The target is an FHA domain-containing protein from Gammaproteobacteria.

Target sequence: MAKFSVYSIGRSAEVDVQLSDSTVSRSHAELLITADGKYYLSDCNSSAGTYVVKGATKTAIKQAYVEQLDSLCFGDYQVTLQQLLSKIEQGSKLAKQLEPSAKDELPSGPVHRDPSSGEIIGDK

Starting nanobody, numbered sequentially along the chain: QVQLVESGGGVVQTGDSLMLSCTVSGHTSGIRLSGWFRQTPRKQREFVAAITSRAGNTIYGNSVKGRFTVSRDNAKNMVYLRMNSLKPEDTAVYFCAVIQGKGDIDLIPESIDYWGQGTQVTVSS

Predicted structure:
Amino acid sequence: MAKFSVYSIGRSAEVDVQLSDSTVSRSHAELLITADGKYYLSDCNSSAGTYVVKGATKTAIKQAYVEQLDSLCFGDYQVTLQQLLSKIEQGSKLAKQLEPSAKDELPSGPVHRDPSSGEIIGDK
Amino acid sequence: QVQLVESGGGVVQTGDSLMLSCTVSGHTSGIRLSGWFRQTPRKQREFVAAITSRAGNTIYGNSVKGRFTVSRDNAKNMVYLRMNSLKPEDTAVYFCAVIQGKGDIDLIPESIDYWGQGTQVTVSS
């Protein structure tokens, strides 16, 4: 059985993680969390880009696995994945308190491990 | 209020390729995931493949990984399943499926918000 979480990231109030910065696109990025706890970050054709920062190096990504202590940029908005996950947890907890009944299960099953097998999914 | 219409099913031989299409219409702005399930007689629907609506990330069932490719064309509101190296075991009714809303995703039939009517794929020896 395949379980996972998917969270939208952007400036729009309709995304799961709202970032208040003018360089962040309304629908900027997507974070996938697998059942075994891996984090897969994907850029959603944002205007200013999505980056992983390591030391002094800022690398643009289209899609990449990331780790909790990685520093990330959504445009000019910089945050660690750990900080981003805290925002997700706080938002999810509040949303569950407002919903009358919601099934809250963590994802499991196959991850997107074959980026080269799907030519339309942005490998071009 | 999402309507799903599959096409492209048929009878093919072992080793052949086939592409299924799903036209997605109605209130599509809330769709988070689109994909495919399949069902053989006397069995529950089995997850085949899915694609996320925003980033286009793909997820595959173990039995089809490496042979099948899910894709979508957002401008046309289409979801595709390209099936290569078909085997008799792939004979089934294939259903287009979508998940809307927020929260965690479990790729089981009970989690699907909308189904298509299904299209038959038959793989002969």

Every structure and every verdict on binding below comes from computation, with no experimental measurement behind it.

The first variant carries D106E in the nanobody's CDR3, where D106 rests against target K3. The calculation shows no clear preference, and the starting design remains the current lead. The pose shifts, but E106 still touches K3, which suggests that either length of acidic side chain can sit beside this lysine.

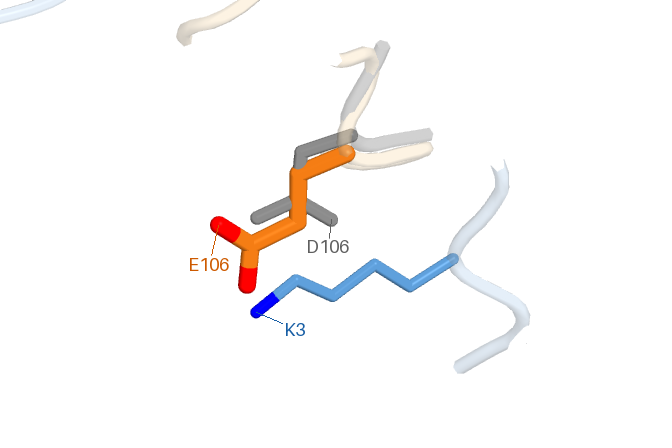
D106E beside target K3, with the old binder laid onto the new pose, the old side chain in gray, the new one in orange and the target residue in blue. Only one of the repeated predictions is pictured each time, with dashes for its possible hydrogen bonds; the description keeps to bonds found in a majority of the models.

D104R reverses the charge of a CDR3 residue that hydrogen bonds to target S5 and Y7. Predicted binding is about the same, and D104 stays. In a shifted pose, the arginine gives up those bonds and sits near the like charges of target K3 and K96. Both changes would ordinarily be costly, so the contacts do not explain this tolerance.

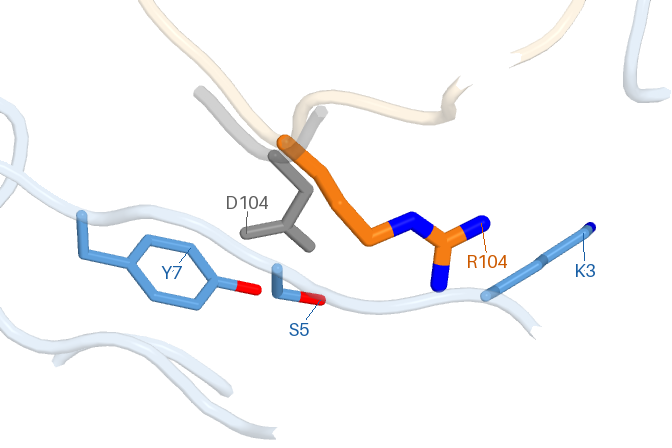
D104R with target K3, S5 and Y7, the old binder laid onto the new pose.

In CDR2, N57G removes a side chain that hydrogen bonds to target E30 and S42 and leans on Y40. The result is a predicted loss, and the substitution is dropped. The variant cannot be placed reliably on the target. A likely reason is that glycine offers none of the amide's hydrogen bonding and also makes the loop more flexible.

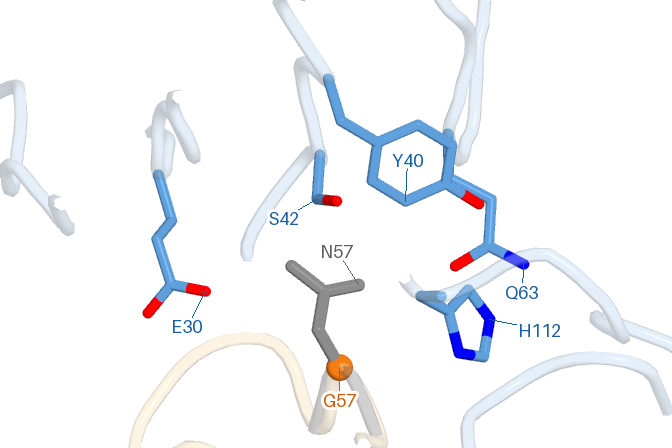
N57G laid onto the earlier design's pose, with target E30, Y40, S42, Q63 and H112.

R32K exchanges one positive side chain for another in CDR1, where R32 hydrogen bonds to the backbone of target V6. This variant is favored by the calculation and becomes the current lead. K32 forms a salt bridge with target D16. As the pose adjusts, binder K102 also meets D16, while binder D104 touches target K3 and loses its bond to Y7. The new charge pair probably accounts for the gain, showing how two residues of the same charge can find different partners.

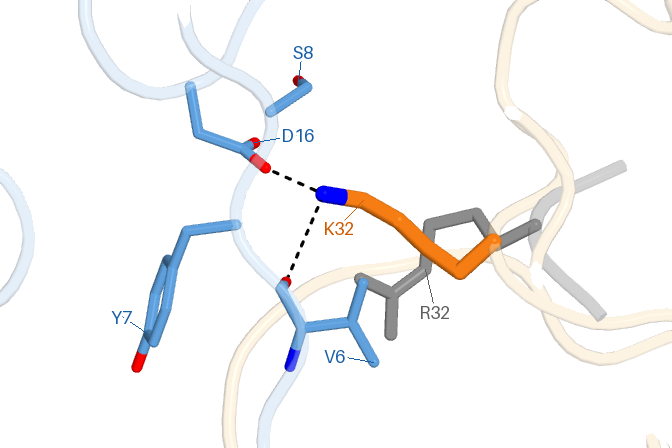
R32K with target V6, Y7, S8 and D16.

I105S puts a small polar residue in CDR3, where I105 lies against target F4 and V6 and makes a backbone-to-backbone hydrogen bond with F4. The variant is expected to bind about as well as the current lead and is not adopted. S105 keeps only the V6 contact. Binder K102 leaves target D16, and binder D104 leaves target K3 and S5, while the backbone of binder G103 gains a hydrogen bond to D16. That bond may partly compensate, though it hardly explains why so much can be given up.

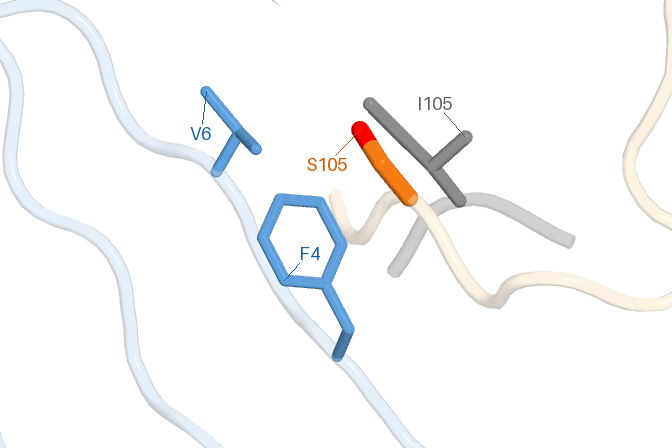
I105S with target F4 and V6.

The next variant combines L33F in CDR1 with L107M in CDR3. Both leucines contact target F4, and L107 also reaches target M1. The calculation disfavors the pair, so both leucines stay. F33 touches F4 and V6, while M107 keeps only F4. In the altered pose, binder I105 comes away from F4 and binder K102 from target D16. The larger ring may crowd the hydrophobic cluster around F4, but its effect cannot be separated from that of the methionine.

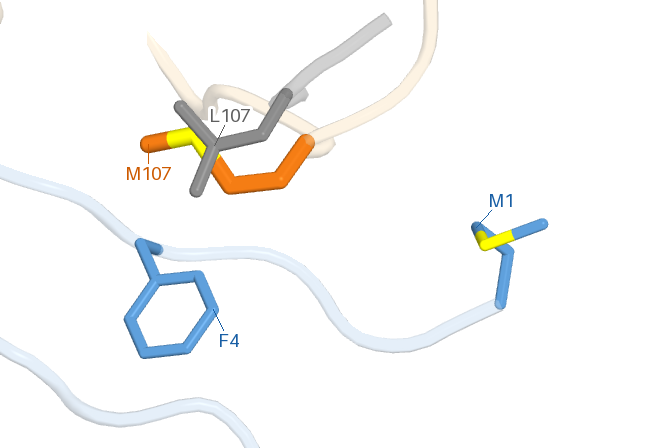
L107M with target M1 and F4.

K32T and D106W together replace the CDR1 lysine paired with target D16 and the CDR3 aspartate beside target K3. A weaker binder is expected, and neither substitution is kept. T32 rests on target V6. W106 spreads across target M1, A2, K3, E99 and S101, hydrogen bonding to E99, and binder D104 gains a salt bridge with K3. Losing the D16 pairing may outweigh these additions, although the tryptophan could carry its own cost. A broader footprint does not guarantee a better prediction.

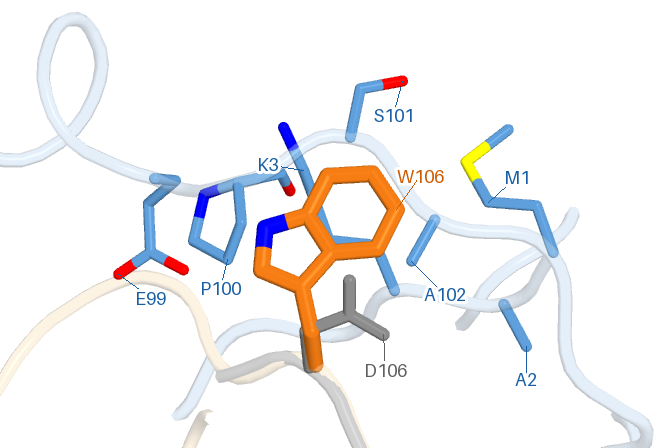
D106W with target M1 to K3 and E99 to A102, the old binder laid onto the new pose.

S29A removes a hydroxyl from a CDR1 residue that only grazes target E14. The prediction is essentially unchanged, and the current lead stands. A29 has no consistent partner on the target, as might be expected of a peripheral position with little to lose.

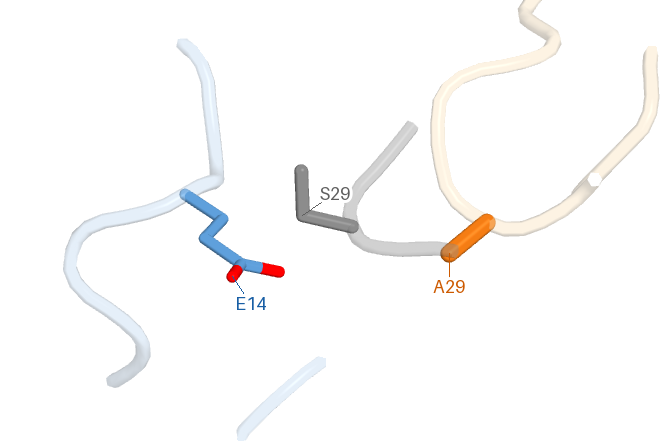
S29A with target E14.

K32F places an aromatic ring where the CDR1 lysine forms its salt bridge with target D16. The predicted loss is large, and K32 is retained. No dependable pose emerges. Phenylalanine cannot pair with an acid, and its rigid bulk may fit poorly here. Together with the arginine and threonine results, this suggests that the position suits a flexible, positive side chain.

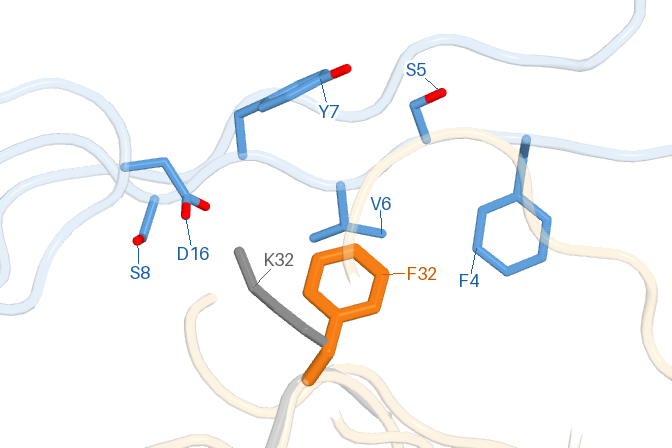
K32F laid onto the earlier design's pose, with target F4 to S8 and D16.

G103V adds a branched side chain to a CDR3 glycine that has only faint contact with target F4, S5, V6 and Y7. The calculation strongly favors it, and G103V joins R32K in the current lead. V103 sits against Y7 and forms a backbone-to-backbone hydrogen bond with V6. Binder L107 gains a similar bond with target A2, while binder K102 and D104 lose their contacts with target D16 and K3, respectively. Valine prefers an extended backbone, so it plausibly helps CDR3 line up along the target's strand. A side chain can thus influence how the main chain binds.

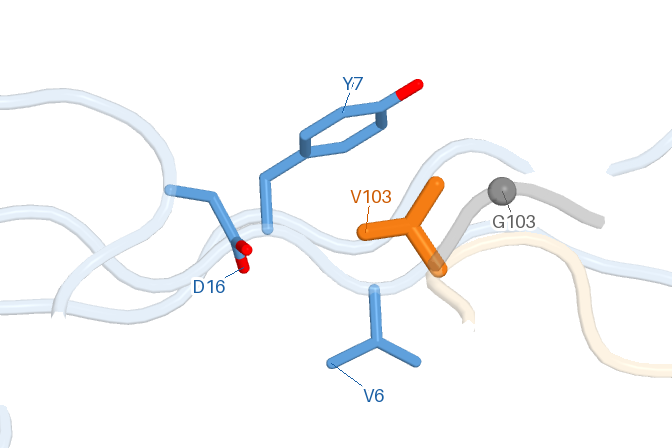
G103V with target V6, Y7 and D16, the old binder laid onto the new pose.

R54A and A55V alter neighboring CDR2 residues. R54 lies against target S8 and hydrogen bonds to S27, while A55 touches target E30 and bonds to it through the backbone. This variant is expected to be a much weaker binder and is set aside. A54 now touches E30 in place of S8 and S27, and V55 contacts target E30, S42 and C44 without the backbone bond. The new packing seems a poor exchange for the hydrogen bonds, though either substitution could be responsible.

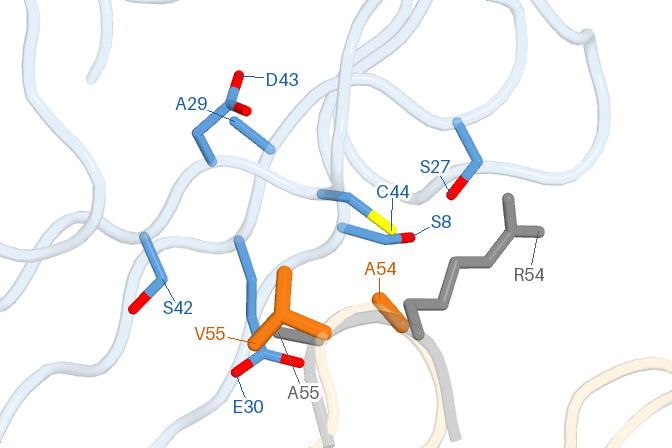
R54A and A55V with target residues including S8, S27, E30, S42 and C44.

L33V shortens the CDR1 leucine on target F4, and S53R enlarges a CDR2 serine that just brushes target E30. Together they give a predicted gain, and both enter the current lead. V33 keeps the F4 contact, R53 finds no stable partner, and binder K32 and I105 gain packing against target V6. The smaller valine may let its neighbors settle closer, but neither substitution is tested alone, so the credit belongs to the pair.

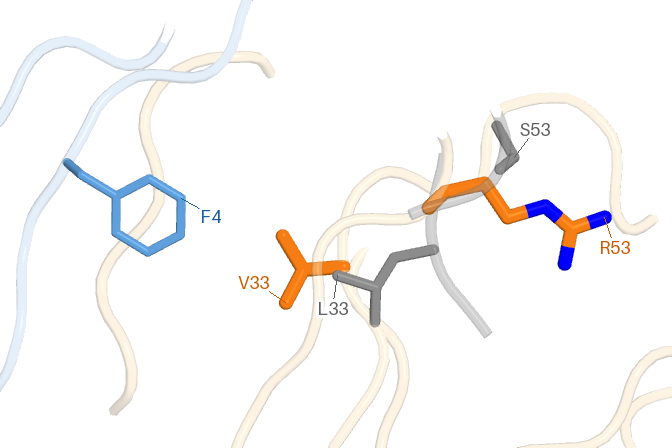
L33V and S53R with target F4.

A55Q in CDR2 and L107Y in CDR3 both add bulk. A55 touches target E30 and bonds to it through the backbone, while L107 pairs its backbone with target A2 and nestles against A2 and F4. The combination is strongly disfavored by the calculation and is discarded. Its placement is too uncertain to give new contacts. One or both sites may have little spare room, which would fit the earlier losses involving A55V and L107M, although those also came with other substitutions.

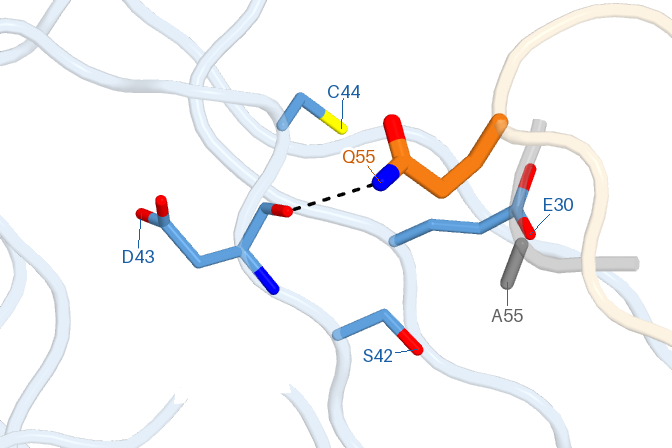
A55Q with target E30, S42, D43 and C44.

V33K introduces a charge where the CDR1 valine meets target F4. A large predicted loss follows, so V33 stays. The model yields no trustworthy pose. Lysine would probably have to bury its charge in a hydrophobic patch, and it is also much longer than the valine it replaces.

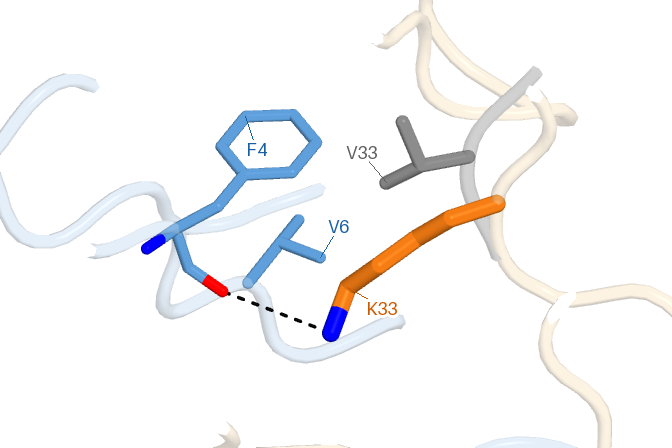
V33K with target F4 and V6.

G56K adds a lysine in CDR2, at a glycine with no lasting contact with the target. The calculation registers neither gain nor loss, and G56 is kept. K56 also finds no partner, so it presumably stays in solvent, where a charge is easily accommodated.

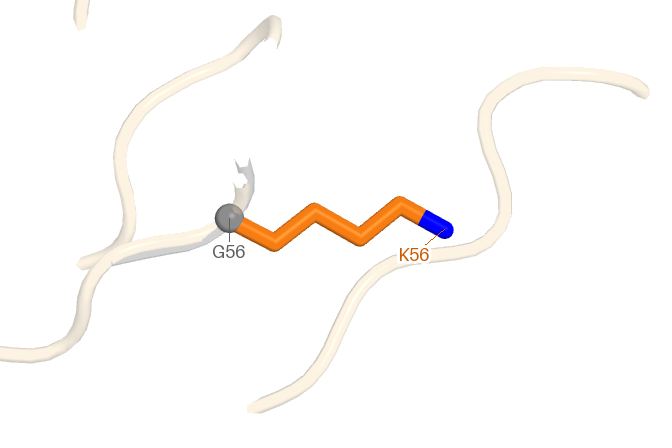
G56K with the old binder laid onto the new pose and no target residue close enough to draw.

D104W replaces the CDR3 aspartate that hydrogen bonds to target S5. The variant is expected to be a weaker binder and is not carried forward. The pose shifts, and W104 lies against target P107 and G109 without the S5 bond. Arginine gave up that bond at no clear cost in the starting design, so the explanation may lie in the ring's bulk or in a CDR3 that has become less accommodating since G103V.

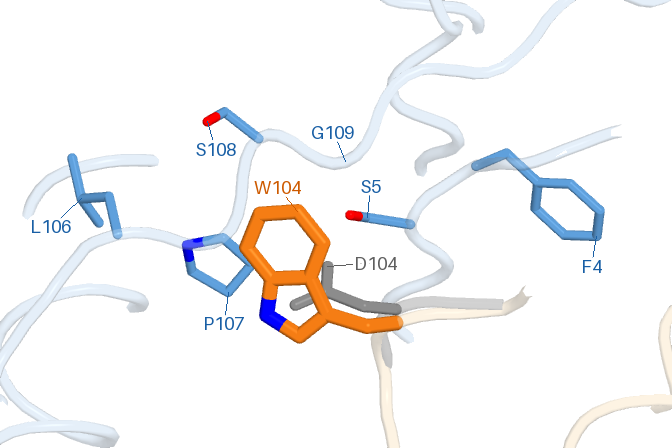
D104W with target F4, S5 and L106 to G109, the old binder laid onto the new pose.

I108T puts a smaller, more polar residue at a CDR3 position that lightly touches target M1. Predicted binding holds level, and I108 remains. T108 settles against M1 in a shifted pose, but contact with the very end of the target chain apparently adds little.

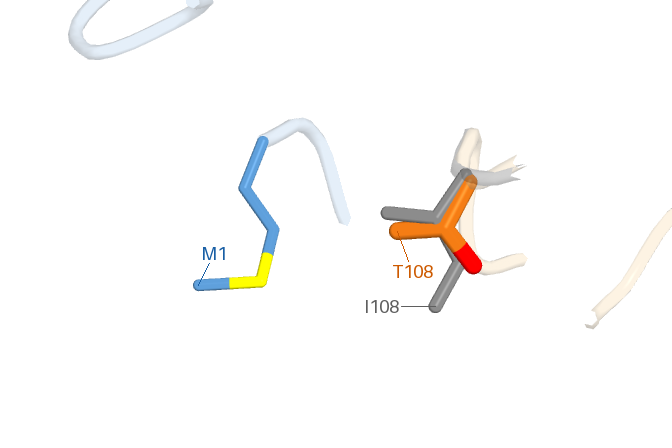
I108T with target M1, the old binder laid onto the new pose.

The best design overall carries R32K, L33V, S53R and G103V. It is expected to be a much stronger binder than the starting nanobody, and its interface is predicted with confidence.

Final sequence: QVQLVESGGGVVQTGDSLMLSCTVSGHTSGIKVSGWFRQTPRKQREFVAAITRRAGNTIYGNSVKGRFTVSRDNAKNMVYLRMNSLKPEDTAVYFCAVIQGKVDIDLIPESIDYWGQGTQVTVSS

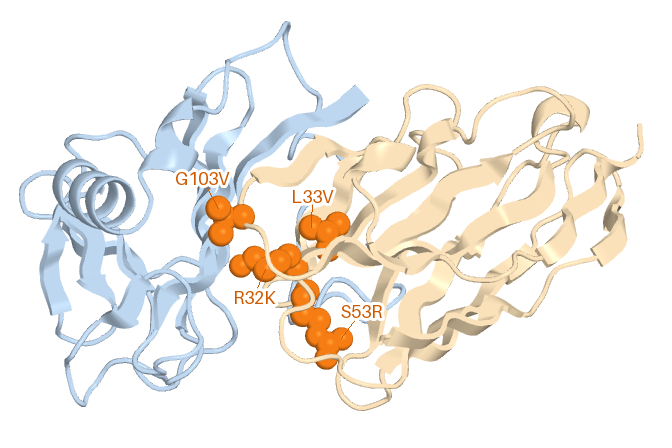
The whole final complex, with the target in pale blue, the binder in pale orange and the side chains that differ from the start as orange spheres.

Against this target, the predictions favor a CDR3 that runs along the target's N-terminal strand, with the backbones of binder V103, I105 and L107 paired to target V6, F4 and A2. Valine in place of glycine at binder position 103 gives the clearest predicted gain. Target F4 is best surrounded by aliphatic side chains, supplied by binder V33, I59, I105 and L107, although serine was tolerated at 105 in an earlier design. Binder position 32 does best with a lysine that reaches target D16.

In CDR2, the predictions favor keeping the polar network: binder T52, a small A55 and N57 around target E30, with N57 also bonding to target S42 and binder R54 to target S27. The final model also has a salt bridge from framework K65 to target E105, which no variant tests. The single substitutions tried at binder positions 29, 56, 106 and 108 make little predicted difference. The changes to avoid in the binder are phenylalanine at 32, lysine at 33, glycine at 57 and tryptophan at 104. On the less certain evidence of paired substitutions, the predictions also argue against shortening R54, enlarging A55 or replacing L107.